Editing an antibody Fv against a HIT domain-containing protein

Target, a HIT domain-containing protein from Gammaproteobacteria: MTTFALDPKLEADTFTIAESECNLLLLMNDVRYPWCILVPKRANTQEIYQLPRAEQIQLLTESSLLAETLMDEFILDKMNIGALGNVVSQLHIHHVGRTTTDDAWPNPVWGHSAAKAYSVKQKTETTRQIAHPHLTELFNFR

Starting Fv, with the heavy and light chains each numbered sequentially: VH: QVQLVQSGAEVKKPGESVKVSCKASGYTYIRYVIHWVRQAPGQGLEWMGWINFFIDNTQYNEKFKGRVTITADKSTSTAYMELSSLRSEDTAVYYCARKPRIRDYWGQGTTVTVSS VL: DIQMTQSPSSLSASVGDRVTITCKASQNINKLLAWYQQKPGKAPKLLISSAFRSHSGVPSRFSGSGSGTDFTLTISSLQPEDFATYFCQQFFSKSRTFGQGTKVEIK

Predicted structure:
């Protein structure tokens, strides 16, 4: 029986800010974007179709609620959502909040430029803003 | 509830500088961007630049060739636009604006008159 | 910089007319174009974003279309309160540019 463990590169590049029954919620350490990642807590999972149907539905439910919360709380112009697994094969779903003034606009953030790390204060303020009541119904925030 | 309140009208001479303020109120969010747009009498809109209050980055219209400086004071939620080496063609109404998804918010405008 | 050219510069129309205003970009900007309305003595007001998306509270008679370099704002049945100047703005690049404006006058 293989236990779930977060990929070392995901752990190094992010902060774990919350978890639900099914998923971890990570904040990407790049202050330029409100950028969250959902990671299903299931070992040996690389693709969405490998999840049980109920967990696929739950993932979409949590993804949709996360996206709506980010859009409203950060007054975003667009969400960019994707699972880019070429380097980190563990299933993880990016939710990148975009504005028309952000660094990469209008291009994808991947491959654009080096991340700018959060300060402690910026991380605390950003995490507090993400911890909206709609998300705290499903997620336990750290 | 959301308001952008700008400083009062200014009369300047060529070669001087002007610094216009834009105070934001009614906001609860930490991440926002203020744009500066000007409009000369009888003319169209001209984008001058923007500042992001959270990460302190800016973007400028290259046509001003470094004459514009946009800054922010996060403690007072106030943005500033400074235009230097003023010319008569800089006579305009200067607006600050914030553009959220639901509705844009604009300051009331600041008339800057540049005359000898 | 991406140049935005509006046509016509001005037009006169009667209440109830269908009015179209065009905006041409100097390069492909996909759908990353906004339309603004400005009444005399007032700050501009956003009508349409992303070429076609109307904002809340904008009357349904306003619609936008286009992609790439050619964009259109349509007022399906002109009303007296629509007498204003209309501007397009690209937000494809971080350096914004406006069109020169189209003044709509009531006959």
């Amino acid at each position: 029986m293989t236990t779930f463990a977060l990929d070392p590169k995901l752990e190094a590049d992010t902060f774990t800010i919350a978890e639900s029954e099914c998923n971890l919620l990570l904040l990407m350490n790049d202050v330029r974007y409100p950028w969250c990642i959902l990671v299903p807590k299931r070992a040996n999972t690389q693709e969405i179709y490998q999840l049980p149907r109920a967990e696929q539905i739950q993932l979409l439910t949590e993804s949709s609620l996360l996206a709506e919360t980010l859009m409203d709380e950060f007054i975003l112009d667009k969400m960019n959502i994707g699972a880019l697994g070429n380097v980190v094969s563990q299933l993880h779903i990016h939710h990148v909040g975009r504005t028309t003034t952000d660094d990469a606009w209008p291009n994808p953030v991947w491959g654009h430029s080096a991340a700018k790390a959060y300060s402690v204060k910026q991380k605390t303020e950003t995490t507090r803003q993400i911890a909206h009541p709609h998300l705290t119904e499903l997620f336990n925030f750290r | 509830q959301v308001q952008l309140v700008q400083s009062g009208a200014e009369v300047k001479k060529p070669g001087e500088s002007v610094k216009v303020s834009c105070k934001a109120s009614g906001y609860t969010y930490i991440r926002y961007v203020i744009h500066w747009v000007r409009q000369a009498p009888g003319q169209g809109l001209e984008w001058m630049g923007w500042i992001n209050f959270f990460i302190d980055n800016t973007q400028y219209n290259e046509k001003f060739k470094g004459r514009v400086t946009i800054t922010a004071d996060k403690s007072t939620s106030t943005a500033y636009m400074e235009l230097s080496s003023l010319r008569s063609e800089d006579t305009a109404v200067y607006y600050c604006a914030r553009k959220p998804r639901i509705r844009d918010y604009w300051g009331q405008g600041t008339t800057v008159t540049v005359s000898s | 910089d991406i140049q935005m050219t509006q046509s016509p510069s001005s037009l006169s129309a009667s209440v109830g007319d269908r009015v179209t205003i065009t905006c041409k970009a100097s390069q492909n900007i996909n759908k990353l174009l906004a339309w603004y309305q400005q009444k005399p003595g007032k700050a501009p007001k956003l009508l349409i974003s992303s070429a076609f998306r109307s904002h809340s509270g904008v009357p349904s008679r306003f619609s936008g279309s286009g992609s790439g370099t050619d964009f259109t704002l349509t007022i399906s049945s002109l009303q007296p309160e629509d007498f204003a100047t209309y501007f397009c703005q690209q937000f494809f690049s971080k350096s914004r540019t406006f069109g020169q404006g189209t003044k709509v006058e009531i006959k």

All structures and binding effects described here are computed predictions rather than measurements.

Mutant 1. The edit is L to Q at light position 32, in CDR-L1, and there is reason to expect that it makes binding weaker than in the starting design, our first incumbent. Light L32 packs against target W105. Glutamine keeps that contact and adds a hydrogen bond to it, but light F91 stops packing on the same tryptophan. The polar bond may be poor compensation for less hydrophobic surface around the indole ring. The edit is dropped.

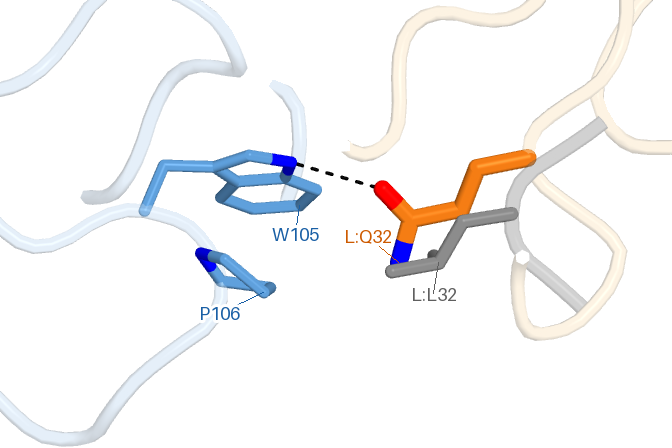
Light L to Q at position 32 near target W105 and P106, with the old side chain gray, the new one orange and target residues blue. Dashes in these pictures mark polar contacts in a single prediction; the text goes by what most predictions agree on, which may be fewer bonds.

Mutant 2. Substituting I to M at heavy position 55, in CDR-H2, is predicted to be neutral with respect to affinity. Methionine lies against target V31 and R32, as isoleucine does. Elsewhere, light K94 picks up contact with target T101, while heavy N57 loses its hydrogen bond to target D103. One hydrophobic side chain seems able to stand in for the other. The incumbent stays.

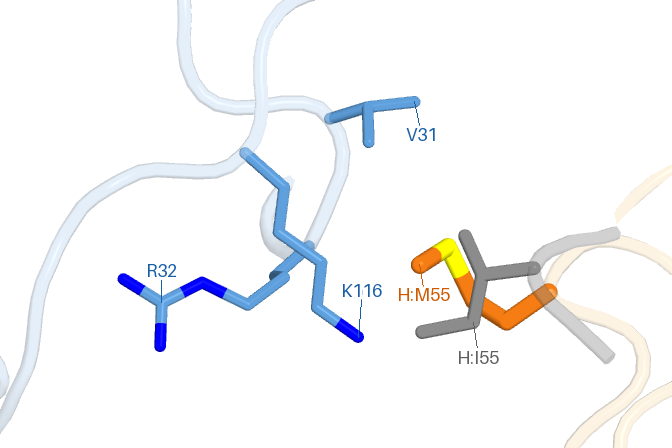
Heavy I to M at position 55, with target V31, R32 and K116.

Mutant 3. For the variant with L to Y at light position 32, predicted affinity holds steady. Tyrosine covers target W105 and also reaches target T100. Light F91 gives up its packing and backbone hydrogen bond with W105 and bonds to T100 instead, while the backbone of light F92 takes over at W105. Mutant 1 also loses the F91 packing, so perhaps the aromatic ring makes up for it where glutamine cannot. The edit is not kept.

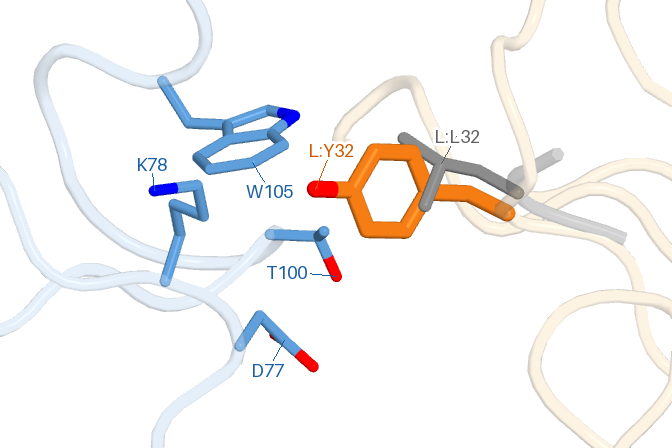
Light L to Y at position 32, with the old binder laid onto the new pose and target D77, K78, T100 and W105 drawn.

Mutant 4. Changing R to K at heavy position 98, in CDR-H3, is expected to make binding neither stronger nor weaker. The arginine only grazes target I75, and lysine has no lasting contact with the target. Heavy Y29 also slips off target E73. A swap that preserves charge at the rim of the interface apparently costs little. The incumbent is unchanged.

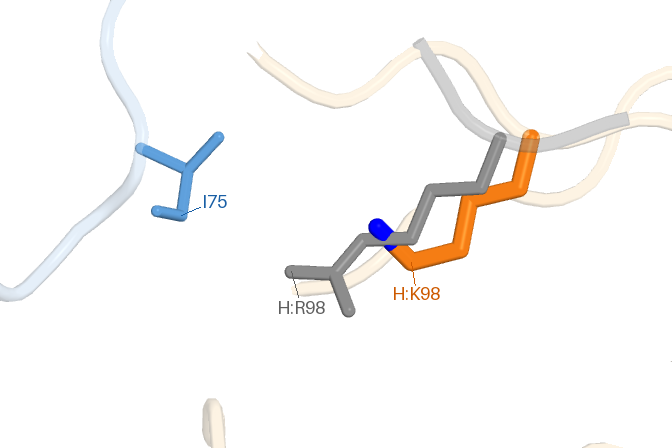
Heavy R to K at position 98, with target I75.

Mutant 5. The substitution of R to Y at light position 96, in CDR-L3, sharply reduces predicted affinity. Light R96 packs against target T100 and hydrogen-bonds to both its backbone and its side chain. With tyrosine, no reliable bound structure emerges, so there are no new contacts to inspect. A rigid ring probably cannot reproduce the reach and hydrogen bonding of arginine. The edit is discarded.

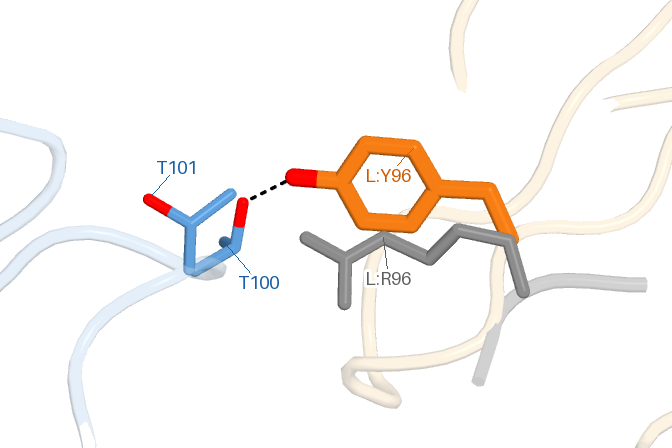
Light R to Y at position 96, with target T100 and T101.

Mutant 6. For the variant combining R to A at heavy position 31, in CDR-H1, with L to I at light position 32, predicted affinity declines steeply. In the incumbent, heavy R31 hydrogen-bonds to the backbone of target V31 and to target Y118 and T126, and rests against target P34 and F74. Light L32 lies on target W105. The mutant cannot be placed on the target with confidence. Alanine is too short for the arginine's work, making it the likelier cause, though neither edit is tested alone. Both are dropped.

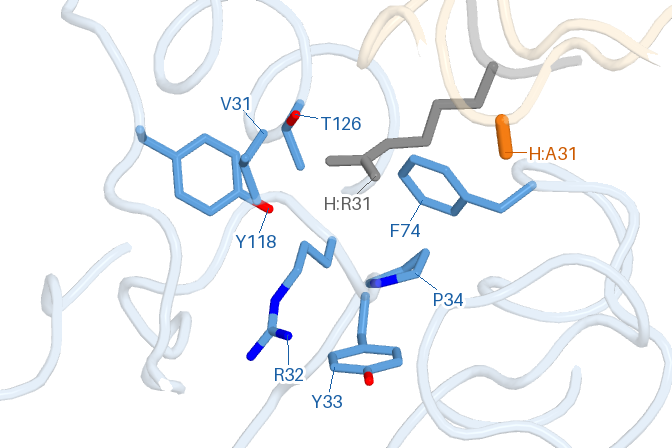
Heavy R to A at position 31, with target V31, R32, Y33, P34, F74, Y118 and T126.

Mutant 7. There is reason to expect that F to W at heavy position 54, together with R to S at light position 96, makes binding weaker. Tryptophan keeps the phenylalanine's packing on target V31 and Q122, extends to target E125, and adds hydrogen bonds to Q122 and the V31 backbone. Serine, however, loses the arginine's hold on target T100. Among other shifts, heavy R31 loses its bond to the V31 backbone and heavy Y29 leaves target E73 and I75. The extra tryptophan contacts may not cover these losses, but the edits cannot be judged separately. Neither is kept.

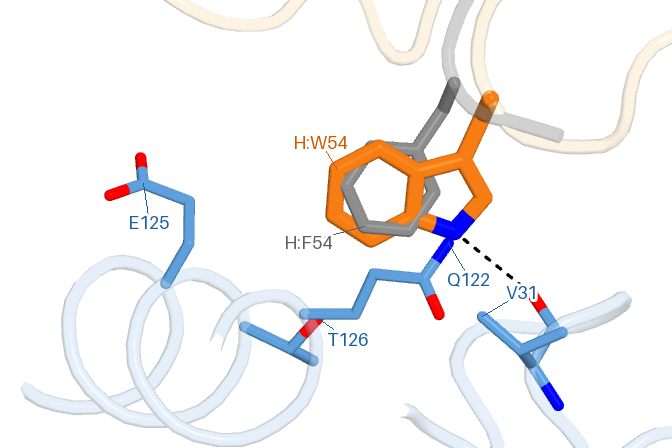
Heavy F to W at position 54, with target V31, Q122, E125 and T126.

Mutant 8. Substituting P to N at heavy position 100, in CDR-H3, enhances predicted affinity. Asparagine packs against target I75 just as proline does. The gain appears next door, where heavy R101, the salt-bridge partner of target D72, forms a hydrogen bond to the backbone of target L76. Removing proline's backbone restraint may let the loop settle more favorably. This mutant becomes the incumbent.

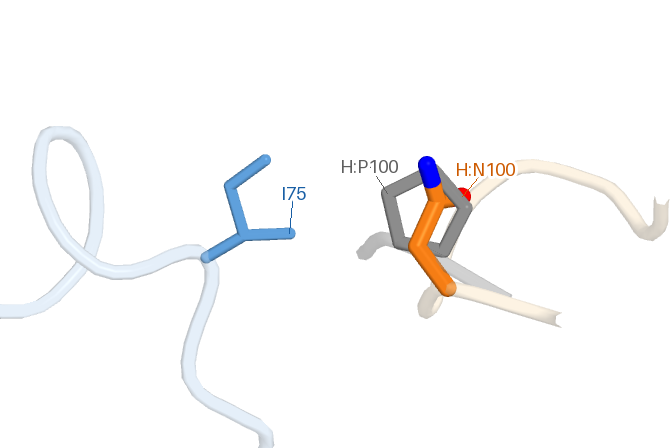
Heavy P to N at position 100, with target I75.

Mutant 9. For the variant with F to K at heavy position 54 and R to L at light position 96, computed affinity falls a long way. In the incumbent, heavy F54 packs on target V31 and Q122, its backbone bonding to Q122, and light R96 grips target T100. The mutant yields no dependable binding pose. Lysine lacks the flat aromatic face and leucine has no side-chain hydrogen-bond donor, so either edit could be responsible. The incumbent stands.

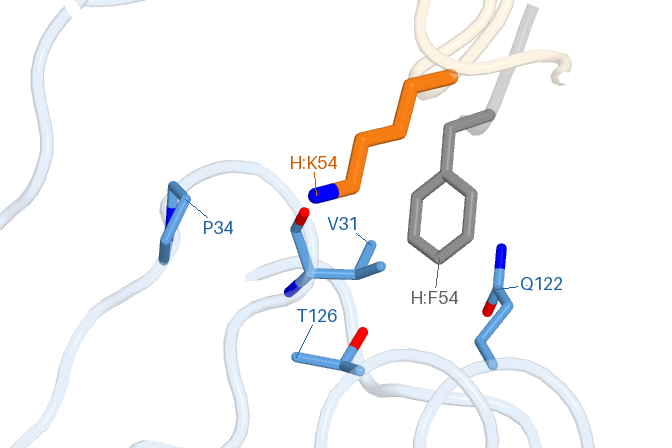
Heavy F to K at position 54, with target V31, P34, Q122 and T126.

Mutant 10. Changing I to E at heavy position 55 is expected to make binding much weaker. Glutamate still touches target R32, but loses the isoleucine's packing on target V31 and its backbone hydrogen bond to target K116. Its carboxylate also sits close to target D103, and light K94 stops packing on that aspartate. Charge repulsion and lost hydrophobic contact plausibly outweigh any attraction to R32, which fits the tolerance for uncharged methionine. The edit is dropped.

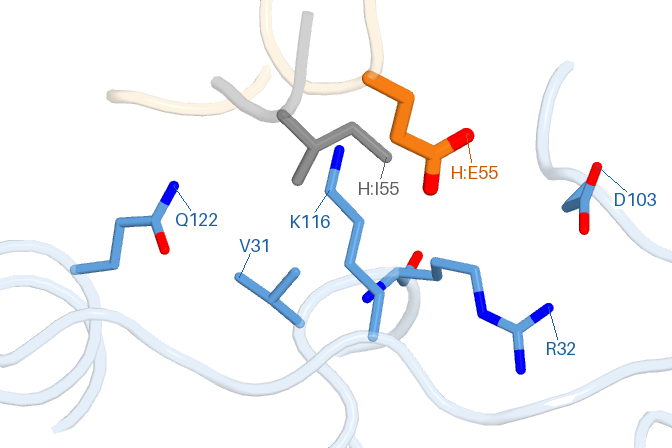
Heavy I to E at position 55, with target V31, R32, D103, K116 and Q122.

Mutant 11. The paired substitutions Y to F at heavy position 29 and R to Y at heavy position 31 greatly reduce predicted affinity. Before the edits, heavy Y29 rests on target I75 and heavy R31 bridges target V31, P34, F74, Y118 and T126. Afterwards the bound arrangement is too uncertain to read. Losing a hydroxyl looks like the milder change, and mutant 6 also lacks this arginine, so suspicion falls on position 31 without being confirmed. Neither edit is kept.

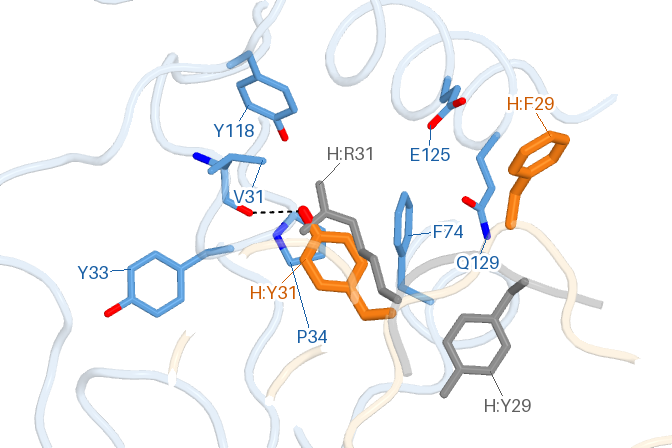
Heavy R to Y at position 31 and Y to F at position 29, with target V31, Y33, P34, F74, Y118, E125 and Q129.

Mutant 12. For the variant with F to R at heavy position 54 and R to S at light position 96, predicted affinity declines severely. The edits remove the ring lying on target V31 and Q122 and the arginine holding target T100, and no trustworthy complex results. Mutant 7 carries the same serine with tryptophan at heavy 54, retains a pose and suffers less. That suggests an aromatic residue suits heavy 54 better than a positive charge, although the two mutants also differ at heavy 100. The incumbent remains.

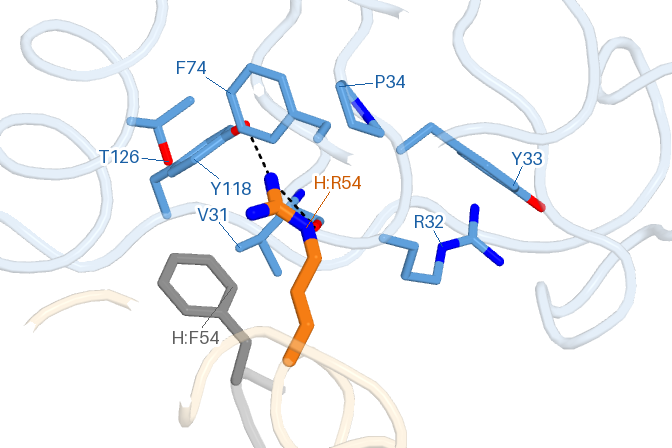
Heavy F to R at position 54, with target V31, R32, Y33, P34, F74, Y118 and T126.

Mutant 13. There is reason to expect that F to D at light position 92, in CDR-L3, makes binding far weaker. Phenylalanine packs against target P106, whereas aspartate merely brushes P106 and W105. New contacts from heavy I30 to target Q129 and heavy R101 to target M71 do not rescue it. Aromatic rings sit well against proline, and a short, charged side chain is probably a poor partner for this nonpolar patch. The edit is discarded.

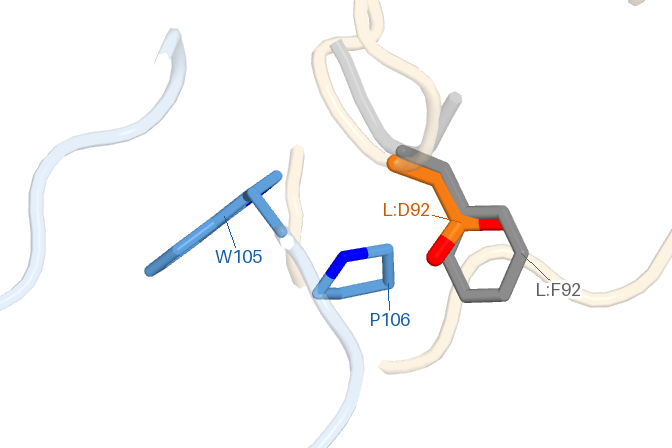
Light F to D at position 92, with target W105 and P106.

Mutant 14. Substituting I to L at both heavy position 30 and heavy position 55 enhances predicted affinity. Heavy I30 only skims target E125 and Q129, while leucine packs on E125. Heavy L55 keeps contact with target V31 and R32 but loses the backbone bond to target K116. Heavy R101 gains packing on target M71, and hydrogen bonds vanish from heavy F54 to target Q122, heavy N57 to target D103 and heavy R101 to target L76. A better hydrophobic fit may outweigh those bonds, though neither edit can take the credit alone. Both join heavy N100 in the new incumbent.

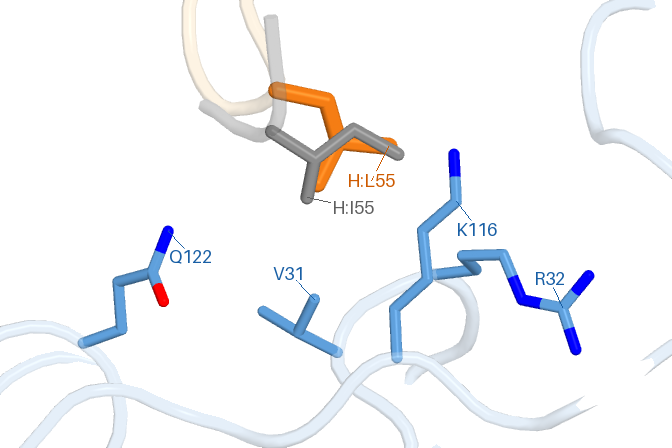
Heavy I to L at position 55, with target V31, R32, K116 and Q122.

Mutant 15. For the variant with Y to L at heavy position 32, in CDR-H1, predicted affinity improves. Neither side chain makes sustained contact with the target, and the only changes are losses: heavy Y29 leaves target E73, and heavy R31 no longer bonds to target T126. The contacts do not explain the gain, which might come from the shape of the loop. The edit is carried forward into the incumbent.

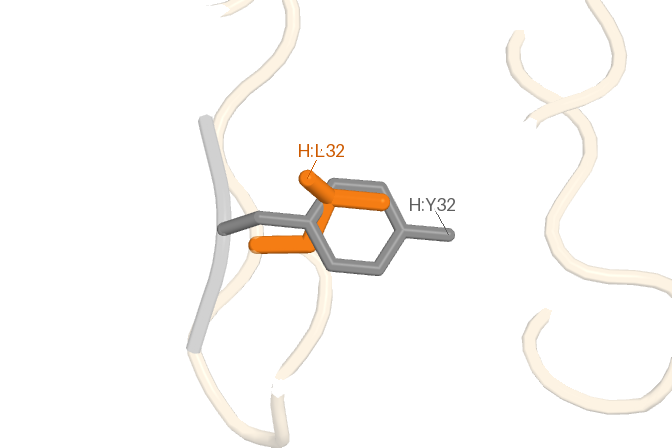
Heavy Y to L at position 32, with no target residue near enough to be drawn.

Mutant 16. Changing L to E at heavy position 30 is expected to make binding weaker. Glutamate packs on target E125 as leucine does, but brings like charges together. Heavy R31 regains its hydrogen bond to target T126, apparently too little to offset the repulsion. The edit is dropped.

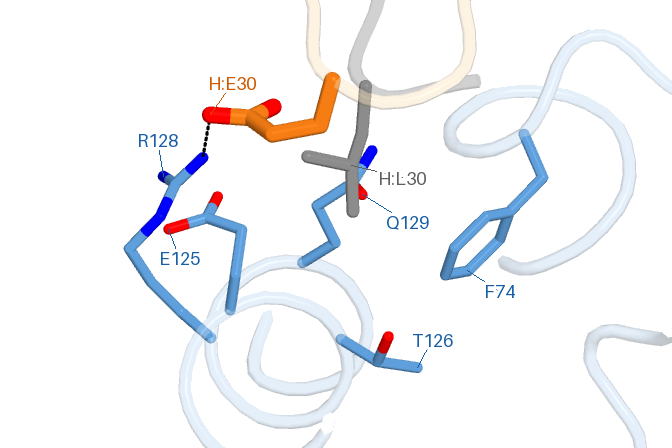
Heavy L to E at position 30, with target F74, E125, T126, R128 and Q129.

The best design overall is mutant 15, predicted to bind far better than the start and modelled with a confident interface. Its edits are all in the heavy chain: I to L at position 30, Y to L at 32, I to L at 55 and P to N at 100.

Final sequence: VH: QVQLVQSGAEVKKPGESVKVSCKASGYTYLRLVIHWVRQAPGQGLEWMGWINFFLDNTQYNEKFKGRVTITADKSTSTAYMELSSLRSEDTAVYYCARKNRIRDYWGQGTTVTVSS VL: DIQMTQSPSSLSASVGDRVTITCKASQNINKLLAWYQQKPGKAPKLLISSAFRSHSGVPSRFSGSGSGTDFTLTISSLQPEDFATYFCQQFFSKSRTFGQGTKVEIK

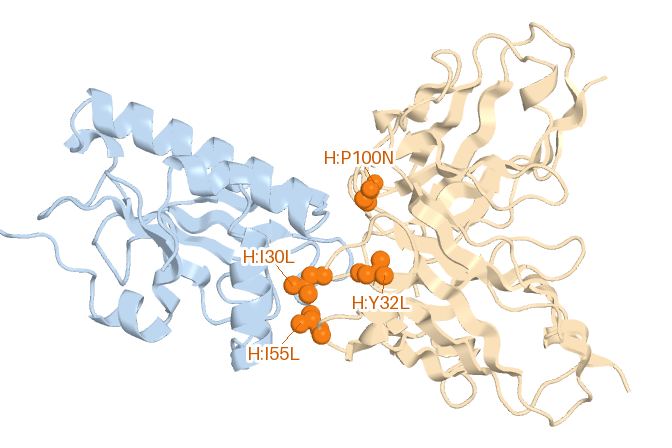
The whole final complex, with the target pale blue, the binder pale orange and side chains that differ from the start as orange spheres.

Against this target, the predictions favor arginine at the polar anchors: heavy 31 reaching target Y118 and the V31 backbone beside P34 and F74, and light 96 holding target T100. Every mutant replacing either fares worse, although only light 96 is tested alone. Heavy R101 pairs with target D72 and is never varied.

Around these anchors, the predictions favor aromatic or hydrophobic side chains: phenylalanine at light 92 against target P106, leucine or tyrosine at light 32 beside light F91 on target W105, and probably an aromatic at heavy 54 against target V31 and Q122. Heavy 55, on target V31 and R32, accepts isoleucine, methionine or leucine, with leucine favored as a pair with heavy L30. Asparagine is preferred to proline at heavy 100, by target I75, and leucine to tyrosine at heavy 32.

The predictions argue against acidic residues at heavy 30 and 55, near target E125 and D103, and against aspartate at light 92 or glutamine at light 32. Positive charge at heavy 54 is also suspect. An added hydrogen bond is not enough to favor an edit that gives up nonpolar packing or brings like charges together.